Mutating a nanobody against a DUF192 domain-containing protein

The target, a DUF192 domain-containing protein from the Microgenomates group: MGRETSVVRVGQKVIEVEVARTQQEHERGLSKRMKLPPENGMFFVFTDRGQYSFWMKDMMFPLDFIWIDGDKVVEITQDVPFPETGKNITTVTPAMPIDKVIEVNGGFINSANIHIGDKFEVLN

The starting nanobody, numbered sequentially along the chain: EVQLVESGGGLVQAGGSLRLSCAASGSISSKYWMGWYRQAPGKQRVVVASIFSDGETDYSNSVKGRFTISRDNAKNTVYLQMNSLKPEDTAVYYCWLMRNGGPDYWGQGTQVTVSS

Predicted starting complex, target first:
């Protein structure tokens, strides 16, 4: 039941991540979590390069998305709202093919100074 | 893989009703959205209505009060009851399914034509 963890670097920023590799882990994501610590994220890894949709269903805080192809950030999506009672559920889909994505707290991309083209690497 | 099979489109006079169906088969998870997009001639594909696997629904403003989405959990099938149809509802209606962190799936589309 323990979730795989790792440490990654995006540009200059180190992020502690839980790793989602399987379809079941992808579908669960960060849903129903009350919060995510500031320097933490969820790292989704896909076997095949493609365009993968994500939703904010059952999320309780806003997210930023860092879309990665190989070892580079190819797209970012910022400040995706979480659903409040009576509000529509937001979904996001990258415009670029990707093989990894990192979900972090809304506002993280700006505060960490992350840009398209930044290098991505797994530290351990 | 997921396969989506649509049915129920056709020609109807303004003020009339149609019921669309979409059955999902294949490797379907326990959590998913299914629903309908439509594409009118010369326009972009836009969302009409969706329903989550637990029954939660969402509607575009243009169809609220006229269209009802529902599902049969046992059959992984969704229905779109379209009442009080208007000529501006004329479009190809596409069934669609998504899972978090998965590829989207689309049906082949079914034509709905509303004559005045």
């Amino acid at each position: 039941m323990g979730r795989e963890t790792s440490v990654v670097r995006v540009g200059q920023k180190v992020i502690e991540v839980e790793v989602a590799r399987t379809q079941q882990e992808h579908e669960r994501g960060l849903s129903k979590r009350m919060k995510l610590p500031p320097e933490n994220g969820m790292f989704f890894v896909f076997t095949d390069r493609g365009q993968y949709s994500f939703w904010m269903k059952d999320m309780m805080f806003p997210l930023d998305f860092i879309w990665i192809d190989g070892d580079k950030v190819v797209e970012i999506t910022q400040d995706v709202p979480f659903p409040e009672t009576g509000k529509n559920i937001t979904t996001v889909t990258p415009a670029m093919p990707i093989d990894k994505v990192i979900e972090v707290n809304g506002g993280f991309i700006n505060s960490a100074n992350i840009h398209i083209g930044d290098k991505f690497e797994v530290l351990n | 893989e997921v396969q989506l099979v649509e049915s129920g489109g056709g020609l109807v006079q303004a003020g009339g009703s149609l019921r669309l169906s979409c059955a999902a088969s294949g490797s379907i998870s326990s959590k998913y959205w299914m629903g309908w997009y439509r594409q009118a001639p010369g326009k972009q594909r836009v969302v009409v209505a969706s329903i989550f696997s637990d029954g939660e629904t969402d509607y575009s403003n243009s169809v609220k009060g006229r269209f009802t989405i529902s599902r049969d959990n046992a059959k992984n099938t969704v229905y779109l009851q379209m009442n009080s149809l208007k000529p501006e509802d004329t479009a190809v209606y596409y069934c669609w399914l998504m899972r978090n962190g998965g590829p989207d799936y689309w049906g082949q589309g079914t034509q709905v034509t509303v004559s005045s």

All structures and outcomes here are computed predictions, and no binding was measured.

1. What does N100→Y, in the nanobody's CDR3, do to the interaction with the target? It is predicted to loosen it relative to the starting design, which remains the incumbent, or best so far. N100 hydrogen-bonds to the backbone of target H26 and W55 and rests against target E27, F54 and W55. The mutant has no reliable pose, perhaps because tyrosine is too long to make those bonds.

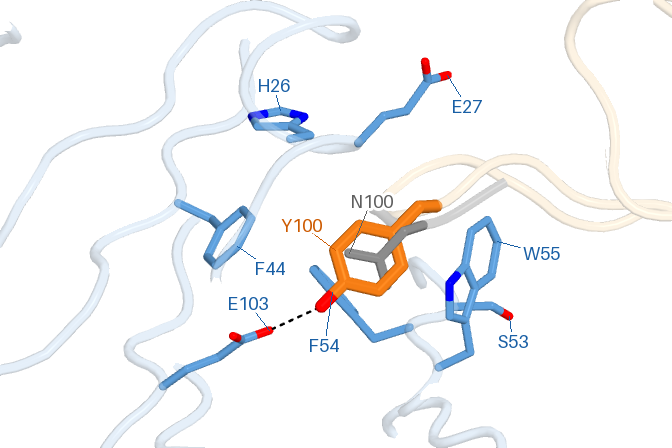
N100→Y near target H26, E27, F54 and W55, with the old side chain gray, the new one orange and target residues blue. Dashes in these pictures mark polar contacts in a single prediction; the discussion ignores those that don't recur across predictions.

2. Is G102→N, in CDR3, good or bad for binding? Very bad, by prediction. G102 forms a backbone-to-backbone hydrogen bond with target S53, whereas the mutant cannot be placed with confidence. Such pairing brings two chains close together, and asparagine's polar side chain may fit poorly there.

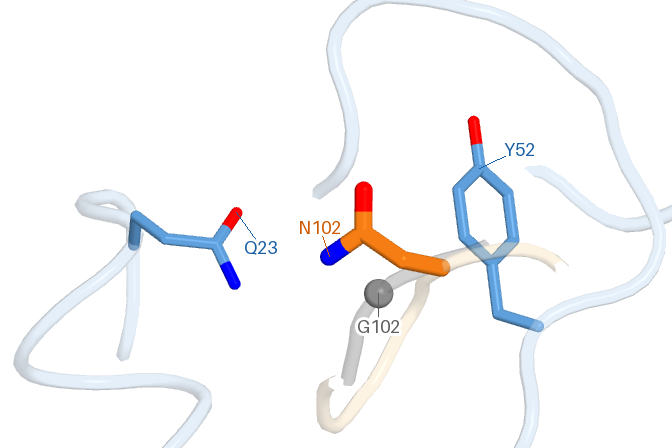
G102→N with target Q23 and Y52.

3. What is the net effect on binding when the incumbent takes F52→L in CDR2? A predicted net loss. The nanobody's F52 lies against target W55 and K57, and with leucine the pose becomes uncertain. Leucine is still hydrophobic but lacks the flat ring that probably suits a tryptophan and a lysine's long chain.

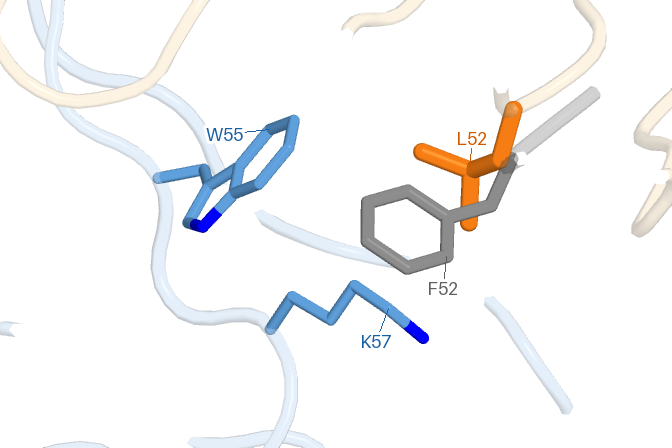
F52→L beside target W55 and K57.

4. Would ordering F52→S give me a better binder than I have now? No, a worse one is expected. Small, polar serine offers little to replace the ring's contact with target W55 and K57, and again no dependable pose emerges. Both mutations at this position suggest that the aromatic surface matters.

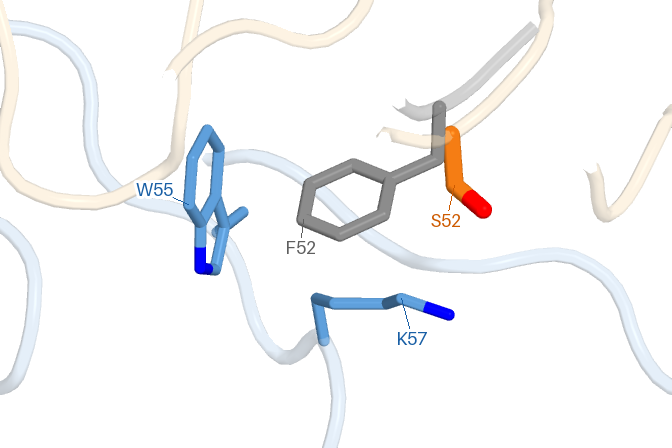
F52→S laid onto the earlier design's pose, with target W55 and K57.

5. What does G101→N, in CDR3, do to the interaction? It loosens it greatly in the prediction. G101 uses its backbone to hydrogen-bond with target H26 and with the backbone of target S53. The mutant's placement is unresolved. Glycine takes minimal room and bends in ways other residues resist, and either property could be needed here.

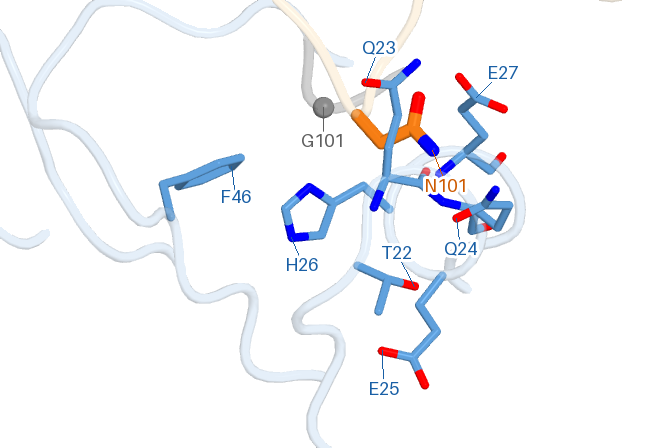
G101→N laid onto the earlier design's pose, near target Q23, H26, E27 and F46.

6. Is N100→I good or bad for binding? It is computed to be very bad. Isoleucine is close to asparagine in size, but its branched hydrocarbon side chain cannot hydrogen-bond to the backbone of target H26 or W55. No trustworthy pose results. Together with the tyrosine mutant, this suggests that the site needs well-placed polar atoms.

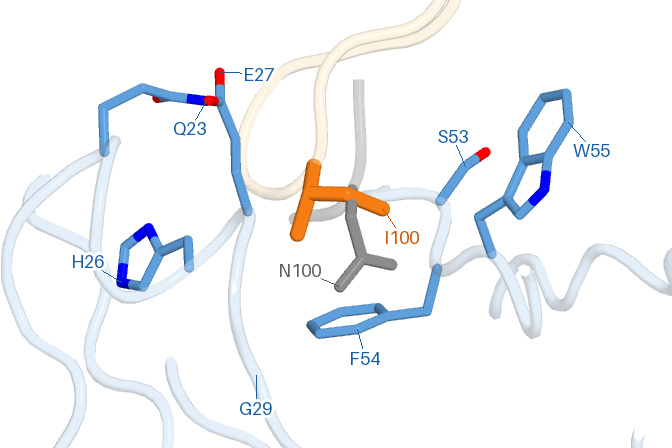
N100→I among target H26, E27, F54 and W55.

7. What is the net effect on binding of D58→N in CDR2? A large predicted gain, and the mutant becomes the incumbent. D58 simply rests against target N88, while N58 keeps that contact and adds a hydrogen bond to the backbone of target I89. An amide can donate a hydrogen bond, as a charged carboxylate cannot, which plausibly explains the gain. Nearby, the nanobody's E56 now meets target I89, and its Y59 backbone bonds to target N88.

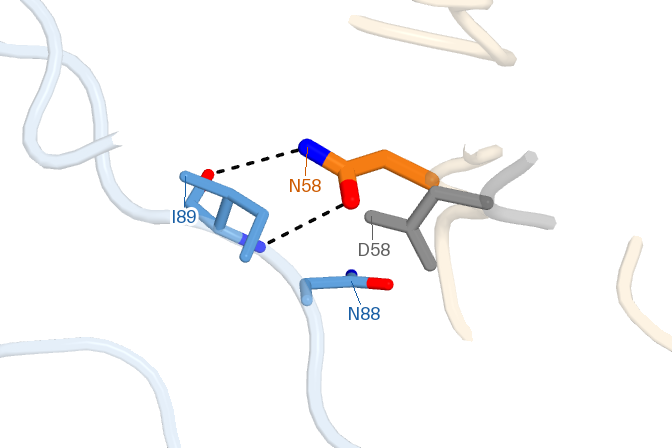
D58→N with target N88 and I89.

8. Would ordering G101→M give me a better binder? No, the prediction is a much worse one. Glycine's backbone bonds to target H26 and S53 give way to an uncertain pose. Flexible, nonpolar methionine fares as poorly as asparagine, so the difficulty probably lies in having a side chain here, whatever its polarity.

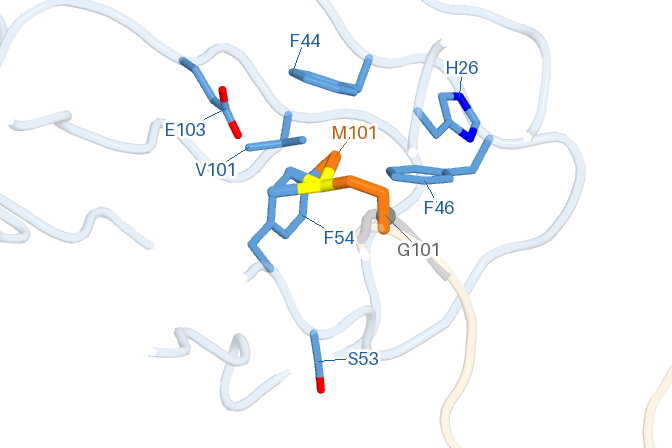
G101→M near target H26, F44, F46 and F54.

9. What do R99→Y, N100→H and G102→A, together in CDR3, do to the interaction? They are predicted to tighten it, and all three carry forward. In the incumbent R99 hydrogen-bonds to target Q23, whereas Y99 only grazes target S53 and W55. H100 preserves asparagine's bonds to the backbone of target H26 and W55, still lies against target F54 and W55, and trades target E27 for F44. Its compact polar ring seems suited to this aromatic neighborhood. A102 retains the backbone pairing with target S53. In CDR1, K31 gains contact with target E27 as S29 loses its hydrogen bond to it. This mutant alone cannot apportion the credit.

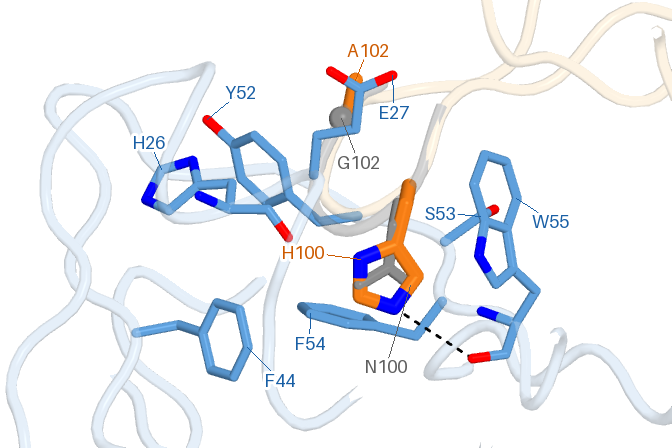
N100→H and G102→A with target H26, E27, F44, Y52, S53, F54 and W55.

10. Is combining D54→T and E56→M in CDR2 with D104→G in CDR3 good or bad for binding? Very bad, as modelled. The nanobody's D54 and E56 form salt bridges with target K57, E56 also touches target I89, and D104 hydrogen-bonds to target S53. The mutant lacks all these carboxylates and has no convincing pose. Lost charge pairing is a likely cause, though no single mutation can be blamed.

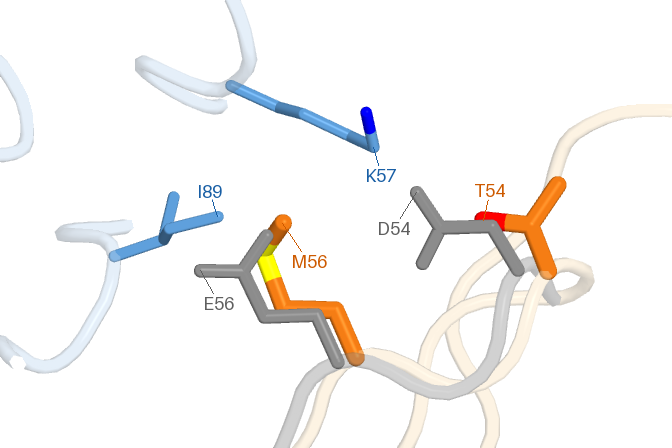
D54→T and E56→M near target K57 and I89.

11. What is the net effect on binding of G101→A? A large predicted loss. In this incumbent G101 still pairs with the backbone of target S53, and adding just a methyl group leaves the pose in doubt. That strengthens the inference that the position needs glycine's tiny size or its backbone freedom.

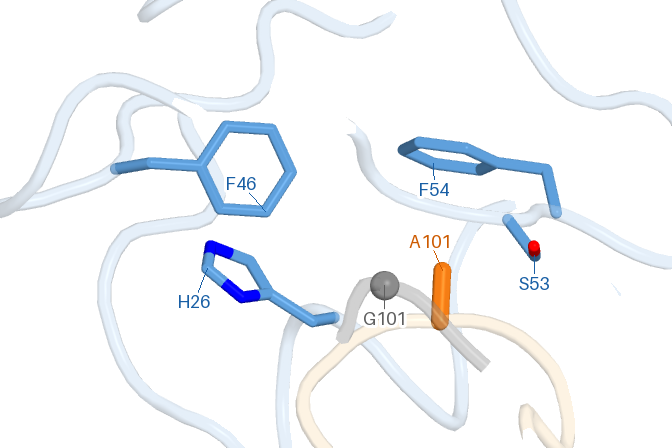
G101→A beside target H26, F46, S53 and F54.

12. Would ordering D54→W give me a better binder? No, a far worse one is expected. Bulky, neutral tryptophan cannot reproduce the salt bridge from the nanobody's D54 to target K57, and the complex has no well-defined arrangement. The acid appears valuable in itself, although crowding could also contribute.

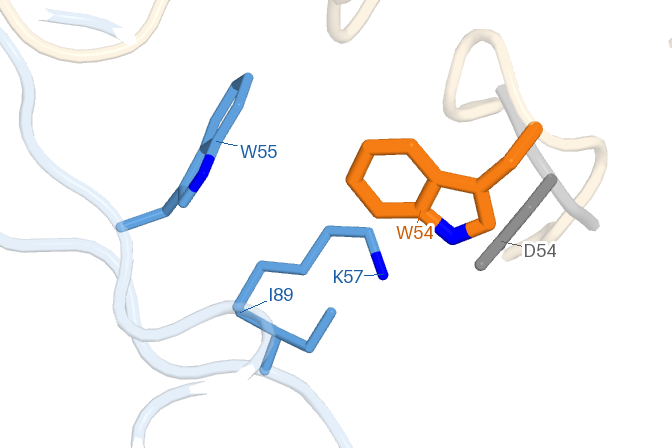
D54→W with target W55, K57 and I89.

13. What does Y32→M, in CDR1, do to the interaction? It loosens it, according to the prediction. Tyrosine and methionine both just brush target W55. The changes lie elsewhere: the nanobody's K31 loses contact with target E27 and W55, while S29 regains its bond to target E27. Tyrosine may help position the loop, but its direct contacts do not explain the loss.

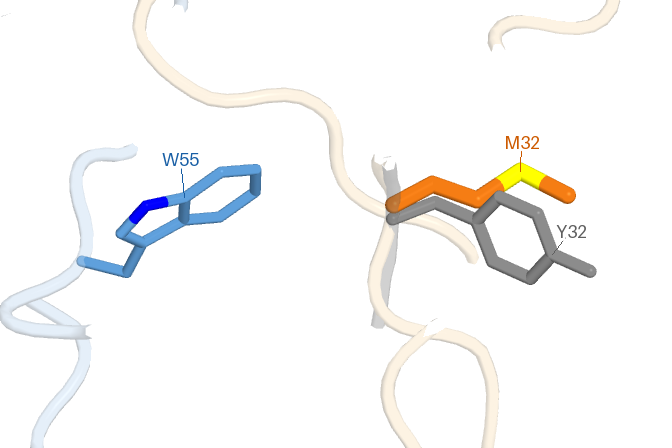
Y32→M next to target W55.

14. Is the reversion A102→G good or bad for binding? It is predicted to be very bad. Both residues pair with the backbone of target S53, and the mutant even recovers hydrogen bonds from S29 to target E27 and from the G101 backbone to target H26, so the contacts do not account for the result. Alanine may steady CDR3 while remaining small enough to fit where asparagine apparently does not. This isolates A102 as a contributor to the incumbent.

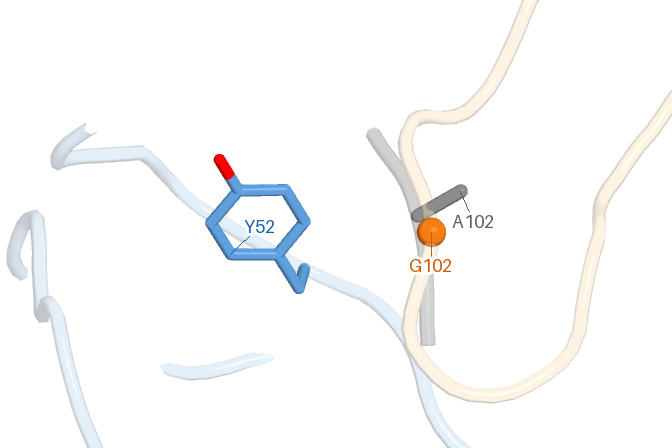
A102→G with target Y52.

15. What is the net effect on binding of W33→L in CDR1? A predicted net gain, making this mutant the incumbent. W33 contacts target W55 and I89, while L33 keeps only W55. However, the nanobody's F52 now reaches target I89, and S29 bonds to target E27 again. The smaller hydrophobic side chain may leave room for F52 to settle against the target.

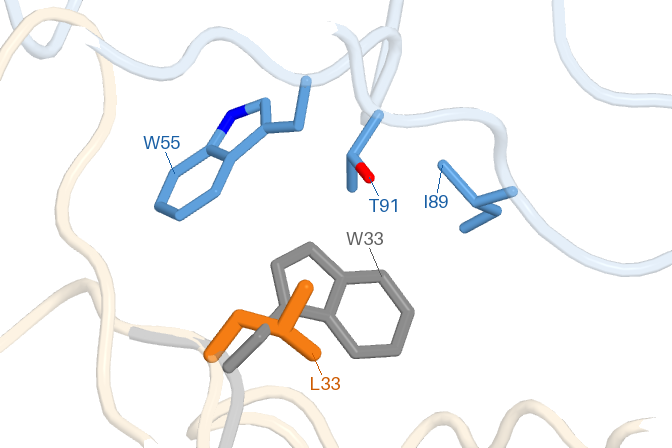
W33→L near target W55, I89 and T91.

16. Would ordering F52→L give me a better binder now that L33 is in place? No, a much worse one is predicted. Leucine keeps phenylalanine's contacts with target W55 and I89 but loses K57. The nanobody's E56 also loses its salt bridge to target K57 and its contact with I89, and N58 no longer bonds to the target I89 backbone. The ring seems to support the surrounding CDR2 contacts.

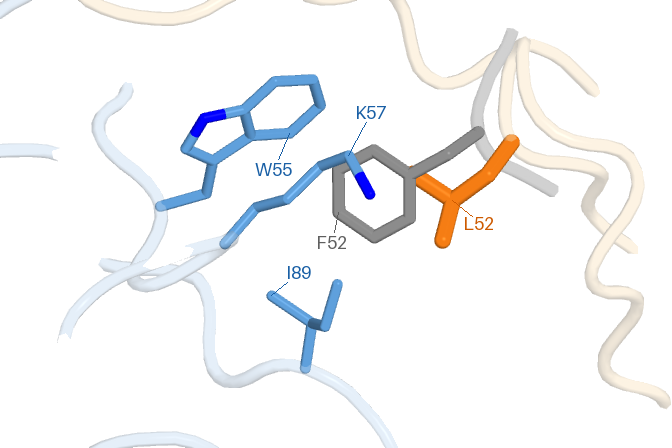
F52→L with target W55, K57 and I89.

17. What do Y32→E, F52→L and G101→P together do to the interaction? They loosen it greatly in the prediction, and the pose shifts. E32 has no lasting target contact where tyrosine skimmed target W55, and L52 keeps target W55 and K57 but loses I89. P101 gives up glycine's pairing with target S53, instead touching target Q23 and bonding through its backbone to target Y52. The nanobody's Y37, N58 and W96 gain contacts with target T93, I89 and S53, respectively, but S29, D54 and Y59 lose their bonds to target E27, K57 and N88. Proline has no backbone NH to donate and may disrupt the pairing, though the mutations' effects cannot be separated.

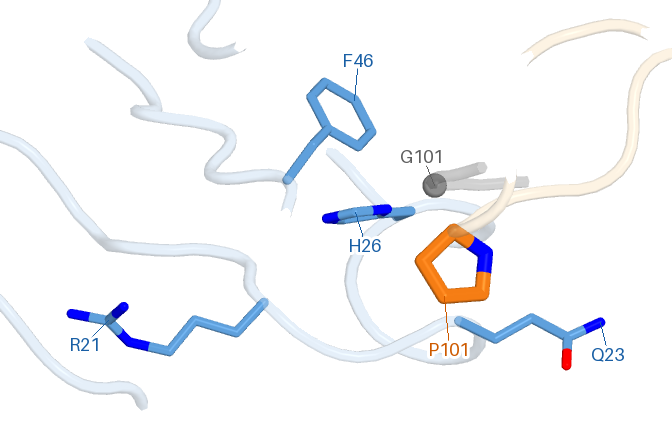
G101→P with the old binder laid onto the new pose, near target R21, Q23, H26 and F46.

The best design overall is mutant 15, carrying W33→L, D58→N, R99→Y, N100→H and G102→A. Its interface is confidently modelled, and it is predicted to bind far better than the start: EVQLVESGGGLVQAGGSLRLSCAASGSISSKYLMGWYRQAPGKQRVVVASIFSDGETNYSNSVKGRFTISRDNAKNTVYLQMNSLKPEDTAVYYCWLMYHGAPDYWGQGTQVTVSS

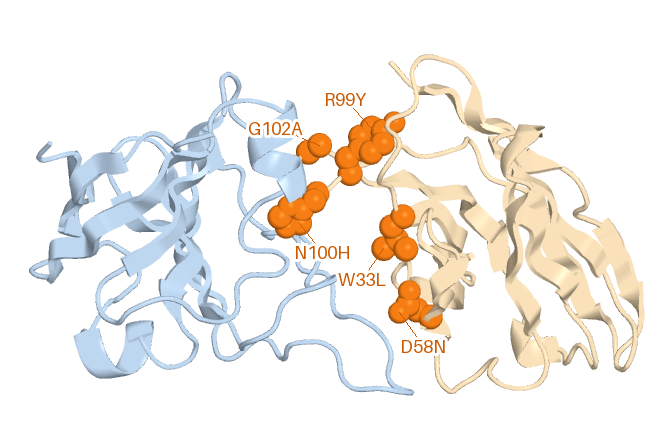
The final complex, with the target pale blue, the nanobody pale orange and side chains that differ from the start as orange spheres.

The predictions favor a CDR3 that pairs closely with the backbone of target S53, using glycine at 101 and alanine at 102. At nanobody position 100 they favor a compact hydrogen-bonding side chain, histidine or asparagine, that reaches the backbone of target H26 and W55. The nanobody's M98, never mutated, lies across target S53, F54, W55 and T91, while P103 meets target Y52 and D104 bonds to target S53.

In CDR2, they favor phenylalanine at 52 against target W55, K57 and I89, and an amide at 58 for the target I89 backbone. Acids at 54 and 56 pair with target K57, with clearer evidence for D54. In CDR1, leucine is preferred to tryptophan at 33, and tyrosine to methionine at 32.

The changes to avoid in the nanobody, on these predictions, are any side chain at 101, glycine or asparagine at 102, tyrosine or isoleucine at 100, and loss of the ring at 52 or the acid at 54.